# Designing a minibinder against a putative tRNA methyltransferase

The target was a putative tRNA (cytidine(34)-2'-O)-methyltransferase from the Terrabacteria group.

Target sequence: MPKIILVEPEIPQNTGNIARLTAANQIPLVLLGKLGFSLDDKRVKRAGLDYWPYVNWHHDPDTMTYLKSCNRNNLFFLSTHSTTPYTNAAFTDESMLVLGGESKGLPPHIHEQFKERFITIPMASPHIRSLNLSNATAIVLYEILRQTKHPL

Starting binder: GMSPDEIVKFAEAEAAYYLENGEVLGSNEEVGRIEYAMRDAALADFRSYVKRYEETGDESLIDKIINAFLNFLSLYLSDKEVQKIEDLID

Backbone model:
């Protein structure tokens, strides 16, 4: 079962949309580190709509302990700092997609420690703005599902 | 914050503006097709929820309208810009 991992998400709308996405695809959601909002935030609830009872999620405040406990070969970190397109990654049913917060992305020490596991969504120009976090998550998740032939 | 009717009027005007004048994020050709599909899905949901709200007066649809509208805007605007729009509504 693929898994979505958010490191220090900041914008409640994006986390709520991603939670809805994970519920719709019956996959786990993990929130790591300090959240930029309360999980009771009305914007989180609004974005998740009526999907929240079906979201399989938990929050672990210790980001590095969690990530180091994972099988490294299952981790894929989405970042603009990689030149490896997400379509070149070999995903499996055990793949874990890791995304950073909206303002700063993934912390530098995660990049340094897991550099070979970083992938990107190719952009037409290096100068255009970053994709919305929930849109980027959906793009890569559906490529994971396409490669693993998971039912939609 | 805005009333339910003000939210719908504002969202309809903004969606029309970005459809006419906006530029979806400039990804490569493959990602661009996905982005346009995501935009079209959000717009379809938005229009459907607005129609149901206008027919029923059911204010429980307002959160669905807001969510679909912000998802549509996310294809044109940065995360910070979308958050500012949500602040204006709330």
């Amino acid at each position: 079962m693929p898994k979505i991992i958010l490191v220090e998400p900041e914008i409640p709308q994006n986390t709520g949309n991603i939670a809805r996405l994970t519920a719709a695809n019956q996959i786990p959601l993990v929130l790591l580190g300090k959240l930029g909002f309360s999980l009771d935030d009305k914007r989180v609830k609004r974005a998740g709509l009526d999907y929240w009872p079906y979201v399989n999620w938990h929050h672990d405040p210790d980001t590095m302990t969690y990530l180091k406990s994972c099988n490294r070969n299952n981790l894929f970190f989405l970042s603009t700092h990689s030149t490896t397109p997400y379509t070149n990654a070999a995903f499996t049913d055990e793949s874990m997609l890791v995304l950073g917060g909206e303002s700063k992305g993934l912390p530098p020490h995660i990049h340094e420690q897991f550099k070979e596991r970083f992938i990107t969504i190719p952009m037409a120009s290096p100068h255009i703005r970053s994709l919305n976090l929930s849109n980027a998550t959906a793009i890569v998740l559906y490529e994971i599902l396409r490669q693993t032939k998971h039912p939609l | 914050g805005m009333s339910p009717d003000e939210i719908v009027k504002f969202a309809e005007a903004e969606a029309a503006y970005y459809l006419e004048n906006g530029e979806v994020l400039g990804s490569n050709e493959e990602v661009g097709r996905i982005e346009y599909a995501m935009r079209d899905a959000a717009l379809a949901d938005f229009r459907s929820y607005v129609k149901r709200y206008e027919e029923t007066g059911d204010e429980s649809l307002i959160d669905k309208i807001i969510n679909a509208f912000l998802n549509f805007l996310s294809l044109y605007l940065s995360d910070k810009e979308v958050q500012k729009i949500e602040d204006l509504i709330d």

Every structure and outcome here came from computer prediction, and none was measured.

## Helix 3 and the loop before helix 2

In the first mutant, Leu70Ser and Ser78Asp made predicted binding much weaker. Leu70, on binder helix 3, had rested against target Gln13, which the shorter serine hardly reached. Asp78, in a loop, moved against target Arg129, but binder Glu86 lost its salt bridge to target Arg43. Losing the leucine's nonpolar cover may have outweighed the new contact.

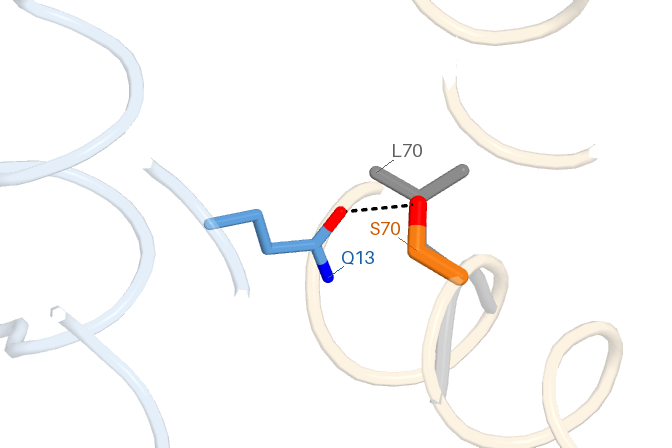
Leu70Ser beside target Gln13, with the old side chain gray, the new one orange and the target blue. In every panel, a dashed line is a polar contact in that particular model; only those that persist from model to model count as bonds in the text.

The Val31Arg and Gln83Leu mutant was predicted to bind worse than the baseline. On helix 2, Arg31 traded valine's contact with target Ile121 for a hydrogen bond to target Tyr86. On helix 4, Leu83 gave up target Ile11. The binder's loop also lost its backbone hydrogen bond to target Ala124, so perhaps the long arginine had displaced it.

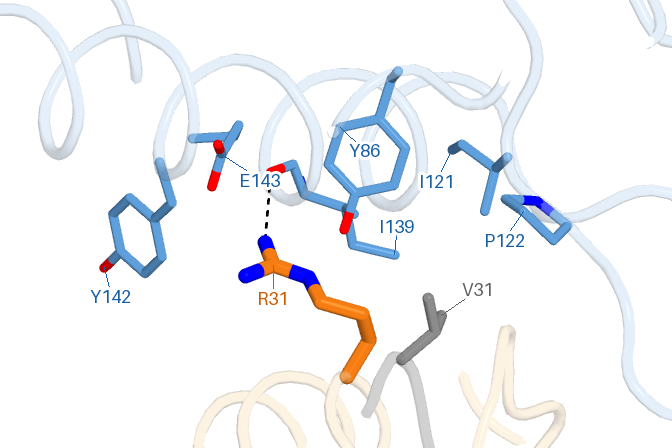
Val31Arg with target Tyr86, Ile121 and Ile139.

Following Leu25Tyr and Asp90Gln, the modelled complex was less stable. Leu25 had nestled among target Met123, Ile128, Arg129 and Leu131, whereas tyrosine only skimmed that area. At the binder's tip, neutral Gln90 gave up salt bridges to target Lys42, Arg43 and Arg46. Either loss could have mattered.

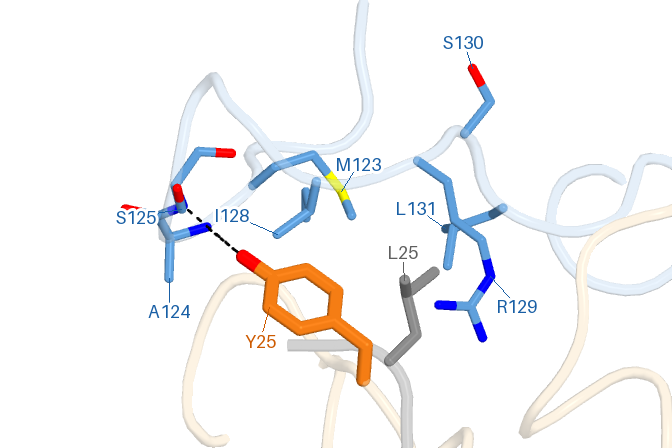
Leu25Tyr with target Met123, Ile128, Arg129 and Leu131.

With Leu25Val and Asn67Tyr, the predicted interaction was badly undermined. Val25 kept only target Ile128 and Leu131. On helix 3, Tyr67 exchanged a hydrogen bond to target Gln13 for one to Arg20, and spread across Asn17, Ala47 and Leu49. The broader contact brought no net gain, possibly because the ring suited this largely polar spot poorly.

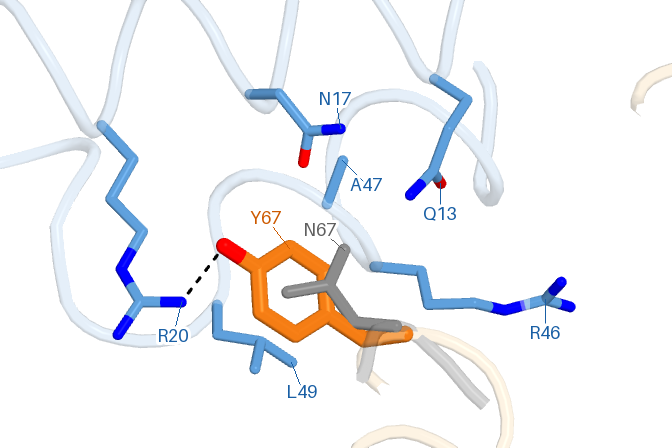
Asn67Tyr with target Gln13, Asn17, Arg20, Ala47 and Leu49.

## Across helices 3 and 4

When Gly26Glu and Lys80Phe went in, predicted affinity rose. Loop residue 26 lost its backbone bond to target Ala124. But where Lys80 had made no lasting contact, Phe80 laid its ring from helix 4 against target Ile11, Glu102 and Ser103. That newly covered surface was the likelier source of the gain, though neither change was tested alone. This became the baseline.

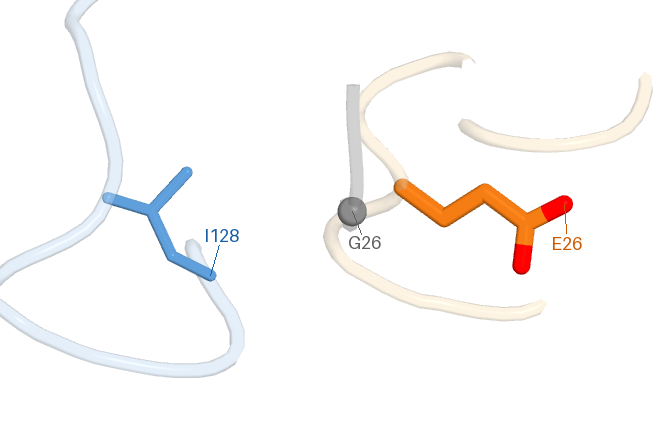
Gly26Glu near target Ile128.

Tyr76Met and Asp79Tyr made predicted binding far weaker. The model could not place this binder reliably, so its new contacts were unknown. Tyr76's backbone had bonded to target Arg129, while Asp79 had hydrogen-bonded to target Asn14, Asn132 and the backbone of Leu133. A bulky tyrosine probably could not reproduce that compact network.

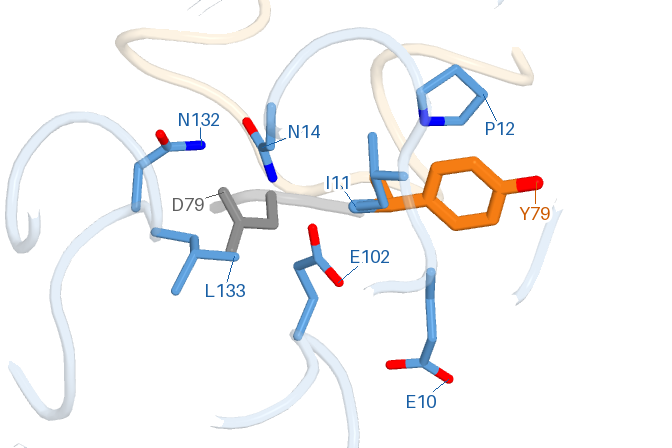
Asp79Tyr with target Asn14, Glu102, Asn132 and Leu133.

The mutant carrying Asp63Pro and Leu75Gln, both on helix 3, was predicted to bind far worse. Pro63 still touched target Arg46 but could not keep the salt bridge, and proline can also strain a helix. Gln75 gained a hydrogen bond to target Asn135, which leucine had only grazed, but this apparently did not compensate.

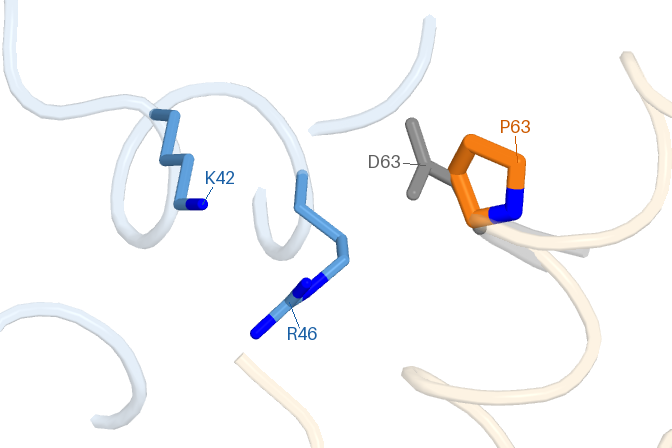
Asp63Pro with target Lys42 and Arg46.

Following Val31Ile and Leu75Ile, the modelled complex was about equally stable. Ile31 kept target Ile121 and reached Tyr86, while the backbone of Ile75 bonded to target Arg129. Both changes preserved nonpolar character, which may explain why they were tolerated. Neither was carried forward.

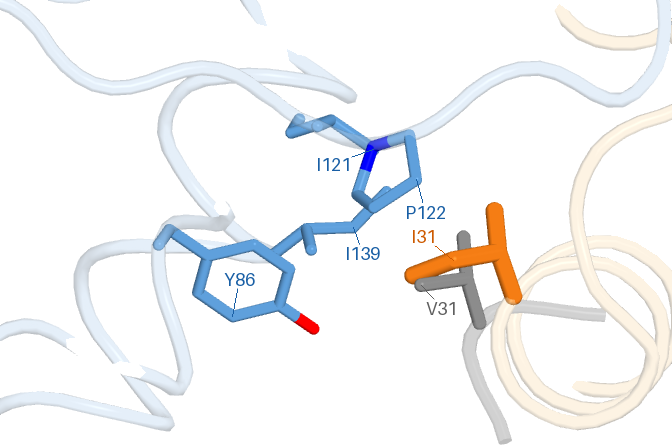
Val31Ile with target Tyr86 and Ile121.

## The basic patch and the target's loop

With Glu26Ile and Glu86Asn, the predicted interaction was severely undermined. Ile26 only brushed target Met123 and Ile128. On helix 4, Asn86 replaced a salt bridge to target Arg46 with a neutral hydrogen bond, and binder Asp63 lost its bridge to the same arginine. Losing that charge pairing seemed to outweigh new backbone bonds to target Pro122 and Ala124.

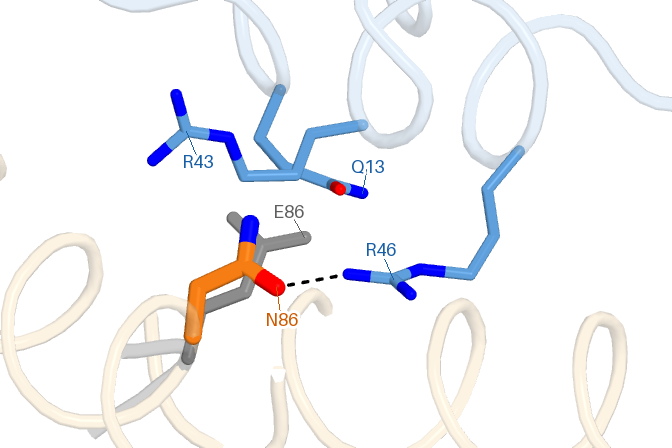
Glu86Asn with target Gln13, Arg43 and Arg46.

When Leu25Ile, Val31Thr, Phe80Val and Glu86Asn went in, predicted affinity fell sharply. Ile25 retained only target Arg129, Thr31 shifted from target Ile121 to Tyr86, and the small Val80 scarcely reached target Ile11. Binder residues 63 and 86 again lost their salt bridges to target Arg46. That repeat cast suspicion on Asn86 without isolating it.

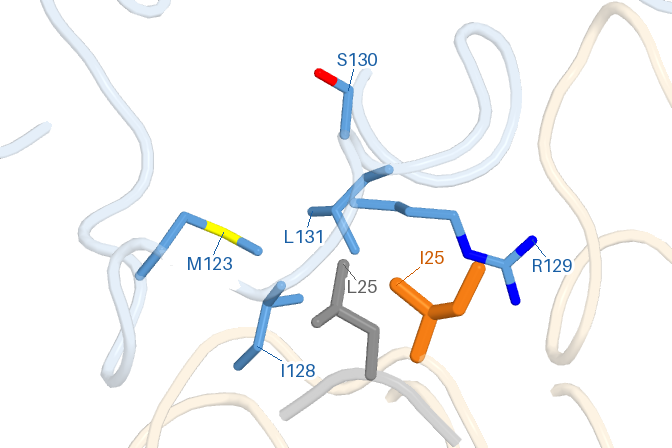
Leu25Ile with target Met123, Ile128, Arg129 and Leu131.

Val31Arg and Tyr76Glu made predicted binding much weaker, and no trustworthy bound arrangement emerged. The baseline had Val31 against target Ile121 and Tyr76's backbone bonded to target Arg129. Arg31 had allowed a modelled interface earlier, whereas both mutants replacing Tyr76 had not. The ring may have supported the binder's shape, something its backbone contact could not reveal.

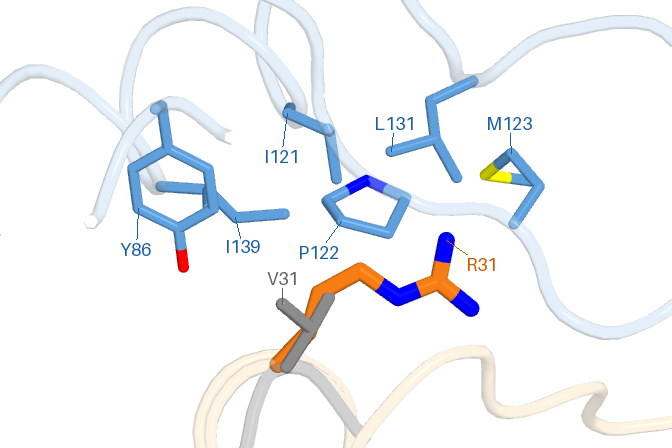
Val31Arg with target Tyr86, Ile121 and Leu131.

The Asn71Arg and Asp87Leu mutant was predicted to bind about as well as the baseline. On helix 3, Arg71 gave up hydrogen bonds to target Gln13 and Asn17, leaning on the latter and approaching the like-charged Arg20. On helix 4, Leu87 replaced a salt bridge to target Arg43 with simple contact. The contacts did not explain why this cost so little, and the baseline stayed.

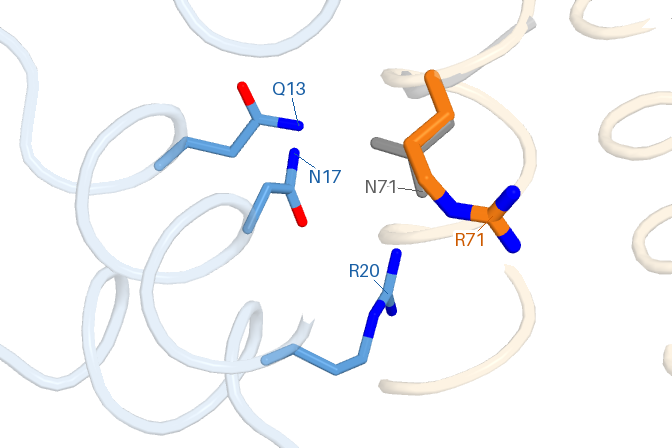
Asn71Arg with target Gln13, Asn17 and Arg20.

## Around target Arg129 and Asn132

Following Leu25Ala and Leu75Phe, the modelled complex was more stable. Ala25 touched only target Arg129, but neighboring binder Glu26 recovered the backbone bond to target Ala124. Phe75 settled against target Asn135, and its backbone bonded to Arg129. The ring may have filled space that leucine left open while the loop resettled. Both changes entered the baseline.

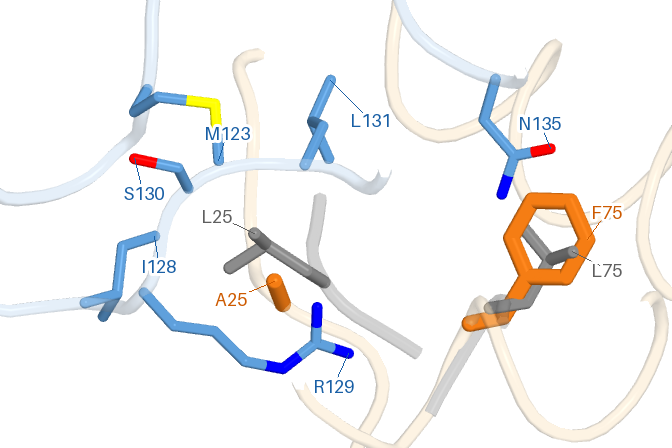
Leu25Ala and Leu75Phe with target Met123, Arg129, Leu131 and Asn135.

With Ile34Val, Leu77Arg, Phe80Leu and Asp90Asn, the predicted interaction was greatly undermined. Val34, on helix 2, remained marginal near target Ile139. In the loop after helix 3, Arg77 lost the backbone bond to target Arg129, perhaps through charge repulsion. Leu80 loosened the ring's former hold on target Ile11, Glu102 and Ser103, and Asn90 surrendered salt bridges to target Lys42 and Arg46. No single culprit could be assigned.

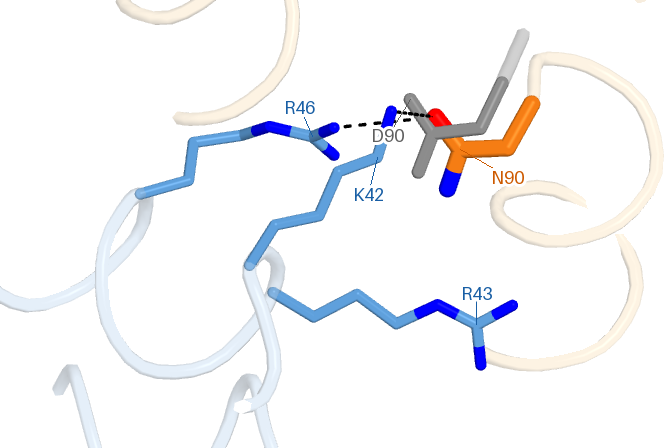
Asp90Asn with target Lys42, Arg43 and Arg46.

When Ala25Pro, Glu35Leu, Ala42Ser and Leu77Met went in, predicted affinity rose. Pro25 added target Leu131 to its contact with Arg129. On helix 2, Leu35 also met target Leu131, which glutamate had hardly touched, while Ser42, like alanine, stayed clear of the target. Met77 preserved the backbone bond to target Arg129. Better nonpolar cover of Leu131, and perhaps a stiffer loop, offered a plausible explanation. All four changes joined the baseline.

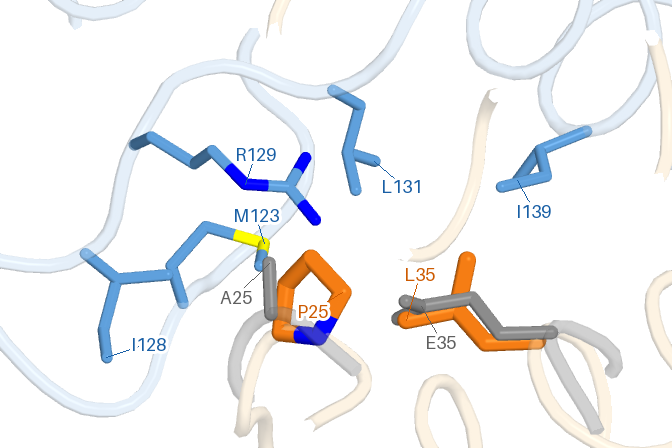
Ala25Pro and Glu35Leu with target Arg129, Leu131 and Ile139.

Met77Gln, Asp79His, Gln83Met and Asp87Tyr made predicted binding weaker. Gln77 lost the backbone bond to target Arg129. His79 bonded to the backbone of target Glu102 but abandoned Asn14, Asn132 and Leu133. Met83 kept target Ile11, and Tyr87 lay against target Arg43 without the salt bridge. Dismantling Asp79's network was a likely cost, though not an isolated one.

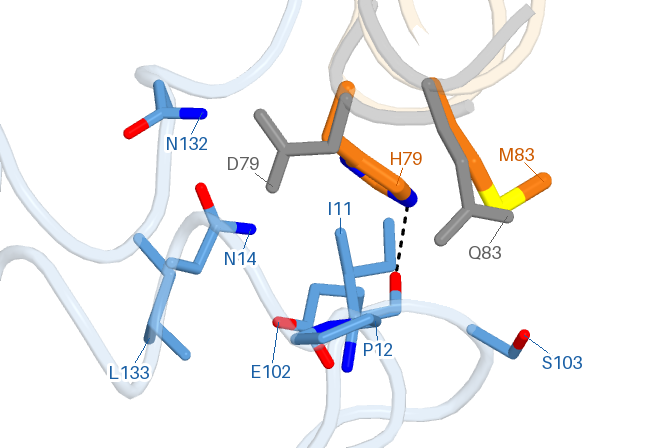
Asp79His and Gln83Met with target Ile11, Asn14, Glu102 and Asn132.

## The whole interface

The best design carried Leu25Pro, Gly26Glu, Glu35Leu, Ala42Ser, Leu75Phe, Leu77Met and Lys80Phe. It was predicted to bind far better than the start, with a confidently modelled interface.

Final binder: GMSPDEIVKFAEAEAAYYLENGEVPESNEEVGRILYAMRDASLADFRSYVKRYEETGDESLIDKIINAFLNFLSFYMSDFEVQKIEDLID

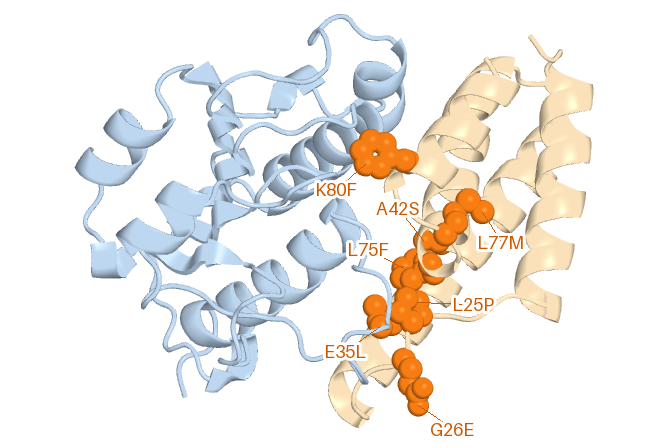
The final complex, with the target pale blue, the binder pale orange and the side chains that differ from the start as orange spheres.

Because changes always came in groups, the lessons for single positions remained inferences. At the center, the predictions favored binder Asp79 in its hydrogen-bond network with target Asn14, Asn132 and Leu133, with Phe80 covering target Ile11. On helix 3, they favored Asn67 and Leu70 near target Gln13 and Asn17, and Phe75 against target Asn135. Keeping Tyr76 and a nonpolar residue at 77 also fared well, with the binder backbone there bonding to target Arg129.

Against the target's basic patch of Lys42, Arg43 and Arg46, the predictions favored acids at binder positions 63, 86 and 90, while Asp87 appeared more negotiable. Near target Ile121 and Leu131, they favored valine or isoleucine at binder position 31, leucine at 35, and a compact alanine or proline at 25.

The predictions argued against neutralizing the acids facing target Arg46, replacing binder Tyr76, putting rings at 67 or 79, shrinking Leu70 or Phe80, and placing arginine at 31 or 77. Added contacts often failed to pay for a lost salt bridge or hydrogen-bond network, and the favored designs extended nonpolar contact while keeping the central polar anchors.